Shaping a minibinder against YfcG

How does a small helical protein hold on to a surface that is partly greasy and partly polar? This site on YfcG, a bacterial disulfide-bond oxidoreductase, mixes tyrosines, valines and alanines with charged side chains and exposed loop backbone. A binder has to cover nonpolar surface while finding partners for the polar groups it takes away from water.

The target sequence is: MIQFYTYTTPNGRKISIMLEELGIPYQVNVVNISNGEQFEPDFLKVSPNNKIPAIVDEEANGLAVFESGAILTYLAEKYGQFLPTSGEARYKTLEWLHWQIGGVGPMFGQLGYFTVYAKEKMPQAIARYTSEAERLLAVMDRRLTDNAYLAGEVYSIADMAAYPWVVNAREGAFLGASLGAVLAEKPAVLRWLNDVGARPAVQRGMAVPVV

The starting binder, 76 residues long, is: DRAEAARRASPPGLARAIEALLDSGDLDKGQQAYHRSLLRRLREAIRRMRDSAQRRAAENTIRQVRADLLIFLAYN

The predicted pose of the binder on its target:
Amino acid sequence: MIQFYTYTTPNGRKISIMLEELGIPYQVNVVNISNGEQFEPDFLKVSPNNKIPAIVDEEANGLAVFESGAILTYLAEKYGQFLPTSGEARYKTLEWLHWQIGGVGPMFGQLGYFTVYAKEKMPQAIARYTSEAERLLAVMDRRLTDNAYLAGEVYSIADMAAYPWVVNAREGAFLGASLGAVLAEKPAVLRWLNDVGARPAVQRGMAVPVV
Amino acid sequence: DRAEAARRASPPGLARAIEALLDSGDLDKGQQAYHRSLLRRLREAIRRMRDSAQRRAAENTIRQVRADLLIFLAYN
């Protein structure tokens, strides 16, 4: 049984999508970050970084894994799906996965913070992170112009990592309206959003958790 | 307070809470755009609740909008 620790934010949705795509049993443990539950001692034993997502694999002697990229990689290797086991295709998947984790997630997250949550408005910071978000979406659009998915012709953990962040950017719910206008000019990204979003497992995974 | 009201609100009540926040004068331009997006999604989800084929997706959207509003209110 996979114990899955998550909330209603994009990083958790990467893992709920993966679990639904794999079709394996899992139990949802809600960590309500609006109430500070990520700092509770029992959760810190599972995720020392005090962030969701995290898993505990009871079949692997209670192995705890935090960091969404590590969780995706672990599950893909355990179940033999969504990450090639060797060769160039494996490293194409890993490079786009790490591109999402090191670029898209943090830069979109900082833009959201300074646009929505920061008490004092900082126009220079907003401009910096807006420019980087636009650059990342342009990189993504060029890649998807010639490829069905981020890592190539095959749907992978790289797509699962990117989708929750990019769909929220399109909808403006997380980053404000500024990236919605940018995405209107990114036809390959919009096509990819439709293709990935049409997958039943993605639809189910984006609905986890029920809170 | 606003957070407690948001936790307890019906979907139409949640829409009124977001409208009140937008009308409050407390939001800057980026925050207004953010909350207008939440309100748009919420209103569409409320409308889609009437269709049994769309009801589960609409319920998920409503839960997401509530959670997003609550995260915002926790920061402010």

Every structure and every change in binding described here comes from computer prediction, with nothing measured at the bench. The binder meets the site mainly through its third and fourth helices. All substitutions are in the binder, and each mutant is compared with the parent sequence, the best design up to that point.

What does Ala3→Arg + Asn76→Gln do? The pair is predicted to improve binding, and this mutant becomes the parent sequence. Ala3, in the first helix, has no steady contact, whereas arginine reaches the target and hydrogen-bonds to Asn35 and the backbone of Ser34. The terminal residue remains marginal, now brushing the target's Tyr117 and Lys119. Elsewhere, binder Ile71 gains packing against target Tyr7, and binder Ala74 against target Ser34. Arginine looks the likelier contributor, though neither substitution is tested alone.

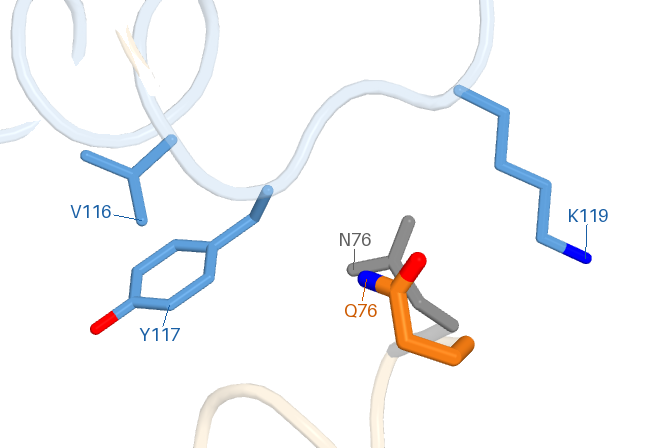
Asn76→Gln beside target Val116, Tyr117 and Lys119, with the old side chain gray, the new one orange and target residues blue. These views use one predicted model apiece and draw its polar contacts as dashes; only those that persist from model to model count as bonds in the text.

How does Gln64→Arg + Phe72→Glu fare? This mutant is far less likely to bind, by the model, which finds no reliable placement for it. In the fourth helix, Gln64 hydrogen-bonds to the target's Arg13 and Thr8 backbone, while Phe72 rests on its Val116 and Tyr117. Putting one arginine beside another and a carboxylate on a greasy patch could each be costly.

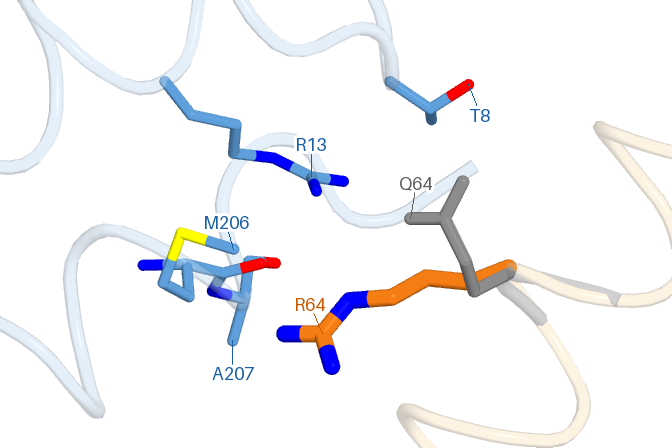
Gln64→Arg overlaid on the parent's pose, with target Thr8, Arg13, Met206 and Ala207.

What about Arg7→Ser + Gly30→Leu? The pair is predicted to impair binding severely, and no trustworthy complex emerges. Serine is probably too short to keep the hydrogen bond from Arg7 to target Asn35. Gly30, in the third helix, only grazes the target's Thr115, Lys121 and Gly176, and leucine may crowd that gap.

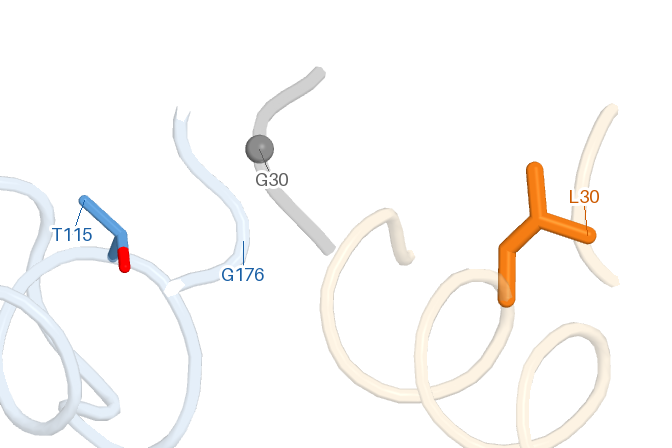
Gly30→Leu overlaid on the parent's pose, with target Thr115 and Gly176.

What follows from Asp28→Tyr + Gln31→Asn + Ile71→Gln + Ala74→Thr? Together they are predicted to diminish binding greatly, leaving the binder's position uncertain. In the parent sequence, the loop residue Asp28 forms a salt bridge with target Lys121, and Gln31 hydrogen-bonds to the backbone of target Val116. Ile71 lies against the target's Tyr7, Ile33 and Tyr117, and Ala74 against its Ser34. Lost charge, shorter reach, a polar amide among nonpolar neighbors and added bulk are all possible causes.

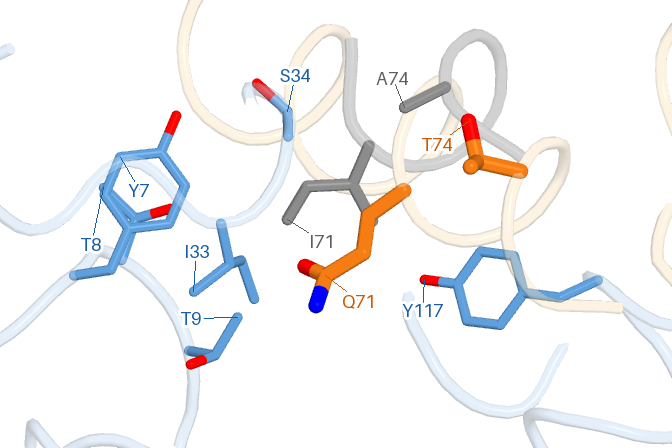
Ile71→Gln + Ala74→Thr overlaid on the parent's pose, with target Tyr7, Ile33, Ser34 and Tyr117.

And Asp28→Asn + Tyr34→Thr + Leu38→Ile + Asn60→Asp? By the model, this mutant is much less likely to bind, and it has no convincing pose. It gives up the charge facing target Lys121 and the ring that covers the target's Val116, Ala173 and Phe174. Leu38 and Asn60 only skim the target, at Ala173 and Ala207 respectively. The loss cannot be assigned to any one substitution.

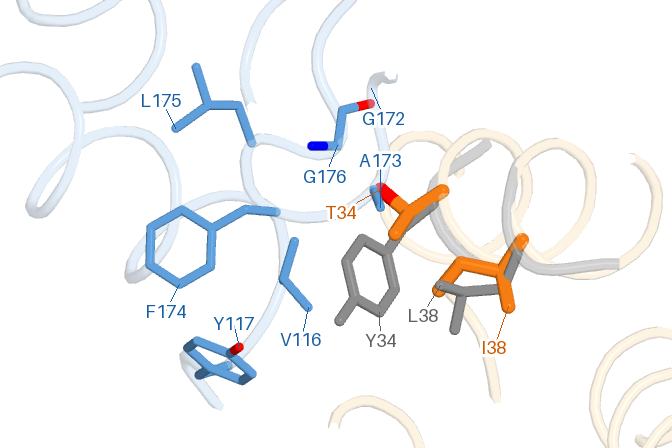
Tyr34→Thr + Leu38→Ile overlaid on the parent's pose, with target Val116, Ala173 and Phe174.

Where does Asp68→Glu + Gln76→Ile lead? It is predicted to impair binding. Asp68 has no steady partner, and the longer glutamate forms a salt bridge with target Arg13, while Ile76 loses the light contacts of glutamine. The binder also shifts, so Ser37 loses its hydrogen bond to the backbone of target Glu171, and Ile71 leaves target Tyr117. A new salt bridge can apparently be outweighed by losses elsewhere.

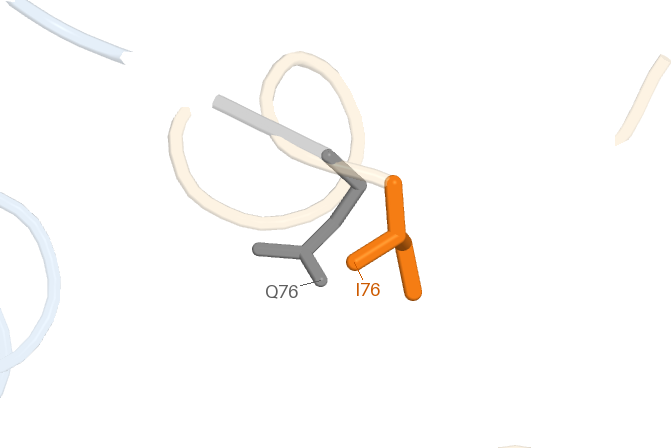
Gln76→Ile, shown with the parent overlaid on the mutant's pose.

What does Gln64→Phe do by itself? A steep drop in binding is predicted, with no dependable placement. Phenylalanine cannot make the hydrogen bonds that glutamine offers to the target's Arg13 and Thr8 backbone. As this is the only substitution, it suggests that position 64 needs polar atoms, or has no room for so large a ring.

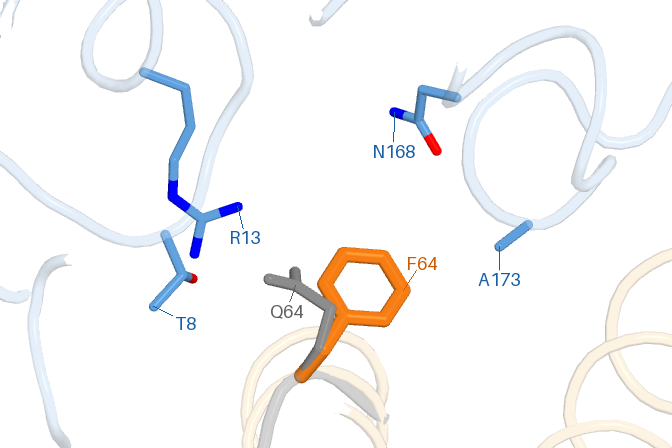
Gln64→Phe overlaid on the parent's pose, with target Thr8, Arg13, Asn168 and Ala173.

How does the model judge Ser37→Asp + Leu70→Tyr + Phe72→Leu + Gln76→Thr? It finds the mutant far less likely to bind and cannot settle on a pose. Ser37 bonds to the backbone of target Glu171, so aspartate would bring like charges close. Leucine at 72 may cover the target's Val116 and Tyr117 less well than a ring does. Leu70 and Gln76 are only in glancing contact, and the separate effects remain unknown.

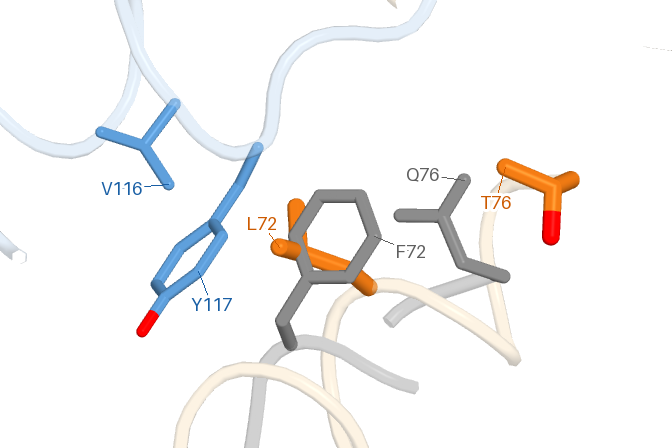
Phe72→Leu + Gln76→Thr with target Val116 and Tyr117.

What happens with Asp28→Pro + Tyr34→Phe? Binding is predicted to diminish sharply, and the modelled complex is unreliable. Phenylalanine keeps the ring that lies on the target's Val116, Ala173 and Phe174, dropping only a hydroxyl. Proline removes the salt bridge to target Lys121 and constrains the binder's loop, which makes it the stronger suspect, though an unproven one.

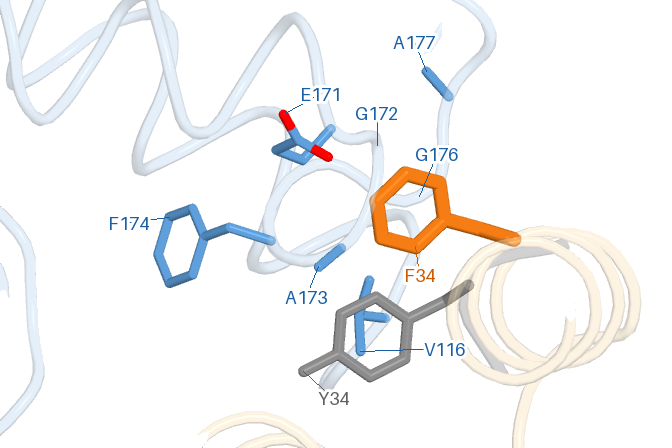
Tyr34→Phe overlaid on the parent's pose, with target Val116, Ala173 and Phe174.

What is the effect of Arg41→Trp? It is predicted to impair binding heavily, leaving no credible pose. In the parent sequence, Arg41 only brushes the target's Glu171 and Ala173, so direct contacts explain little. Its positive charge may complement the glutamate from a distance, or the rigid indole may not fit.

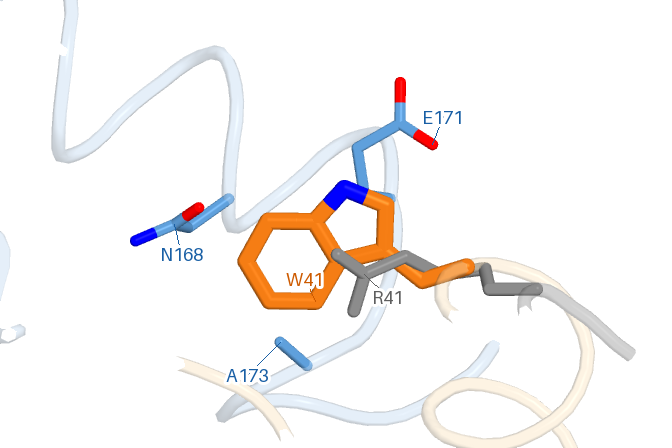
Arg41→Trp with target Asn168, Glu171 and Ala173.

What comes of Ser37→Ile? It is predicted to boost binding greatly, and the mutant takes over as the parent sequence. Serine's hydrogen bond to the backbone of target Glu171 gives way to isoleucine packing against the target's Ala173 and Ala177. Those small methyl side chains offer a nonpolar surface, and covering it seems to be worth more than the polar contact surrendered.

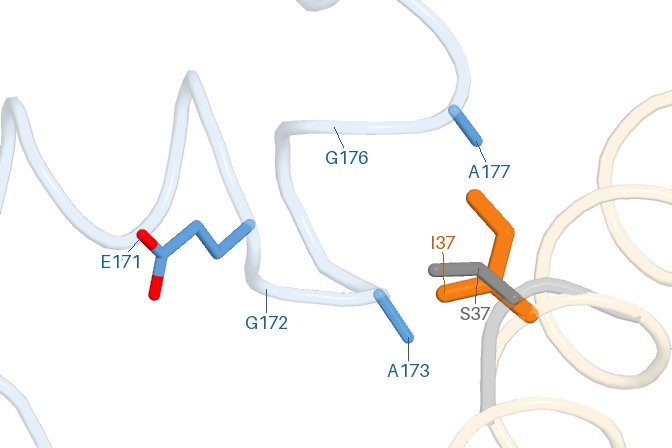
Ser37→Ile with target Glu171, Gly172, Ala173, Gly176 and Ala177.

How about Ile37→Thr + Ala74→Val? The model makes this mutant much less likely to bind. Threonine is branched like isoleucine but smaller and polar, and it merely grazes the target's Glu171, Gly172 and Ala173. Val74 touches target Ser34 less than alanine does. The binder shifts, parting Arg3 from target Asn35 and Ile71 from target Ile33. Thinner packing at either position could be responsible.

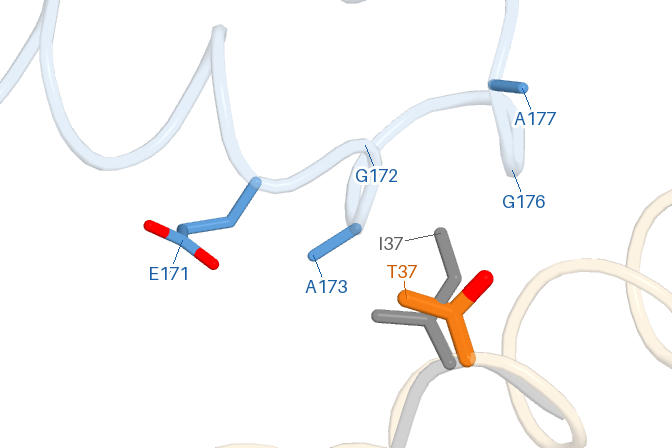
Ile37→Thr with target Glu171, Gly172, Ala173, Gly176 and Ala177.

What does Gly30→Thr + Phe72→Met bring? The combination is predicted to diminish binding. Thr30 packs against target Thr115, which glycine hardly reaches, and Met72 still covers the target's Val116 and Tyr117. Binder Gln76 even gains a hydrogen bond to that tyrosine's backbone, but Ile37 loses target Ala177. That loss may matter, as may the missing ring, but the contacts do not settle it.

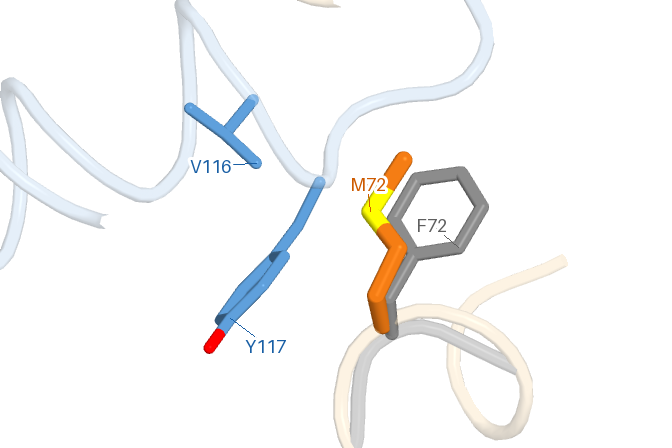
Phe72→Met with target Val116 and Tyr117.

What does Asp28→Ser do alone? It is predicted to impair binding greatly. In the current parent sequence, Asp28 rests against target Lys121. The mutant adopts a different pose, in which serine just brushes target Lys78. A negative charge near Lys121 may help to orient the binder.

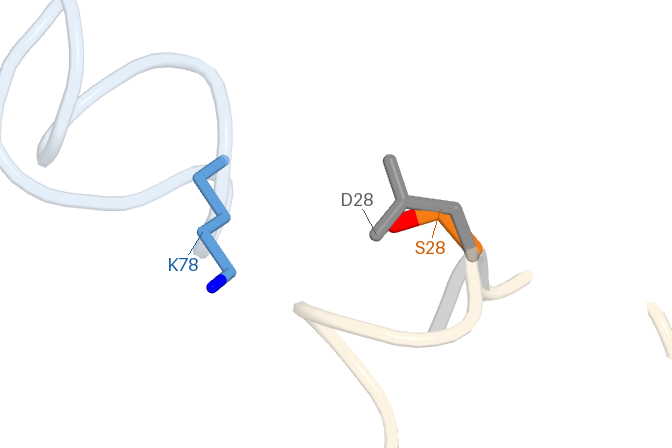
Asp28→Ser with target Lys78, the parent overlaid on the mutant's pose.

How does Ile37→Met + Gln76→Ile turn out? By the model, it is far less likely to bind, with no well-defined placement. Methionine is nonpolar, but its flexible chain may sit less snugly on the target's Ala173 and Ala177. Gln76 now bonds to target Lys119 through its own backbone, which isoleucine could in principle also do. Still, Ile76 appears in an earlier unfavorable mutant, so methionine cannot take all the blame.

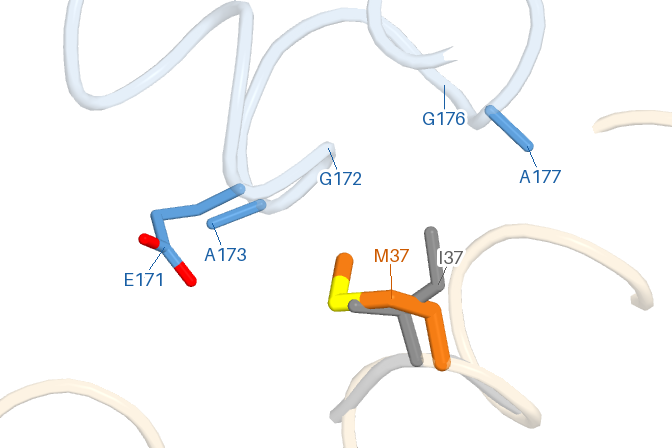
Ile37→Met with target Glu171, Gly172, Ala173, Gly176 and Ala177.

And what of Asp28→Asn alone? A large loss of binding is predicted. The pose changes, and where aspartate lies against target Lys121, asparagine finds no steady partner. The two side chains are nearly the same size, so this result, together with the serine mutant, points to the charge as the useful feature.

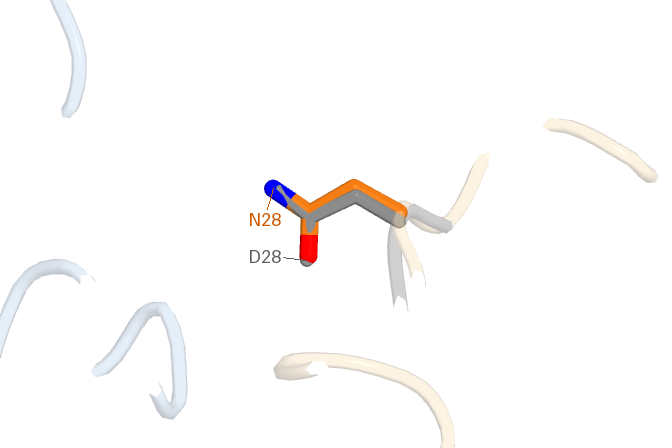
Asp28→Asn, shown with the parent overlaid on the mutant's pose.

What results from Pro12→Glu + Tyr34→Ala + Arg63→His + Gln64→His? This mutant is more likely to bind, by the model, and all four substitutions are kept. Position 12, in the second helix, has no steady contact before or after. Ala34 retains target Val116 but gives up Ala173 and Phe174, so a ring is not essential here. Position 63 moves from target Val210 to Val211. His64 keeps a hydrogen bond to target Arg13, packs against Thr8 and Ala207, and bonds to the backbone of Ala207 and Pro209.

Elsewhere, binder Ile37 spreads onto the target's Gly172 and Gly176, and binder Asn60 bonds to its Ala207 backbone, while the Arg3 bond to target Asn35 and the Ala74 packing on target Ser34 are lost. Histidine may suit position 64 because, unlike phenylalanine, its ring can hydrogen-bond, but no substitution here earns credit alone.

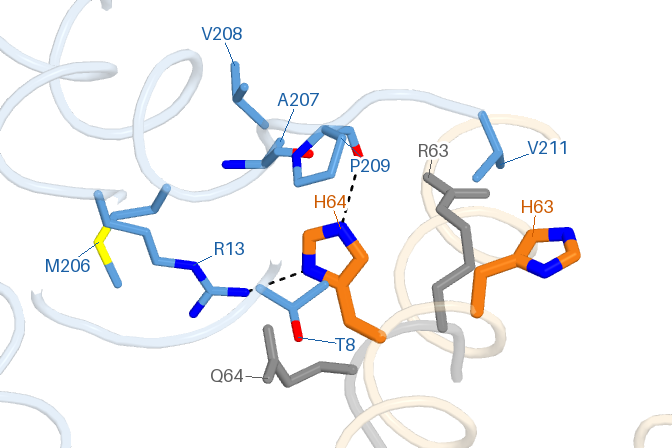
Gln64→His + Arg63→His with target Thr8, Arg13, Ala207, Pro209 and Val211.

This mutant is the best design overall, with a confidently modelled interface and a much greater predicted likelihood of binding than the start. It carries Ala3→Arg + Pro12→Glu + Tyr34→Ala + Ser37→Ile + Arg63→His + Gln64→His + Asn76→Gln.

Its sequence is: DRREAARRASPEGLARAIEALLDSGDLDKGQQAAHRILLRRLREAIRRMRDSAQRRAAENTIHHVRADLLIFLAYQ

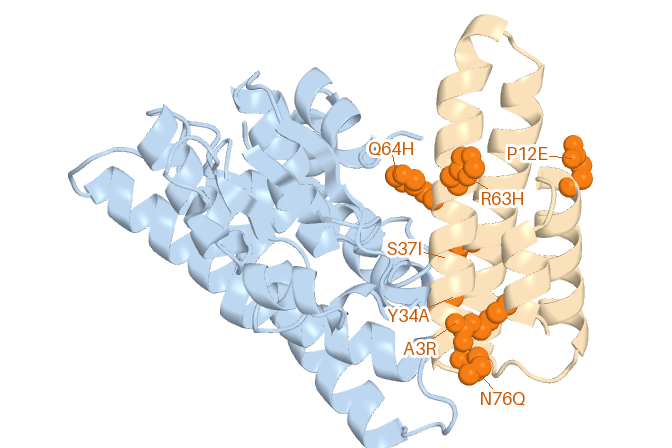
The final complex, with the target pale blue, the binder pale orange and side chains that differ from the start as orange spheres.

So what does this target want? The predictions most clearly favor isoleucine at binder position 37, covering the target's Gly172, Ala173, Gly176 and Ala177. They favor a hydrogen-bonding side chain such as histidine or glutamine at 64, facing target Arg13. They also favor keeping Asp28, even though it has no steady contact in the final model.

With less direct evidence, they favor nonpolar Ile71 and aromatic Phe72 and Tyr75 around target Tyr117, with Ile71 also reaching the target's Tyr7 and Ile33. Polar side chains secure the margins: Arg3 and Arg7 at the target's Ser34 and Asn35, Gln31 and Gln76 along its backbone from Val116 to Lys119, and Asn60 near its C-terminus.

The predictions argue against serine or asparagine at 28, tryptophan at 41 and phenylalanine at 64, each unfavorable alone. Enlarging Gly30 or replacing Ile37 or Phe72 also calls for caution, although those substitutions are seen only in combination with others.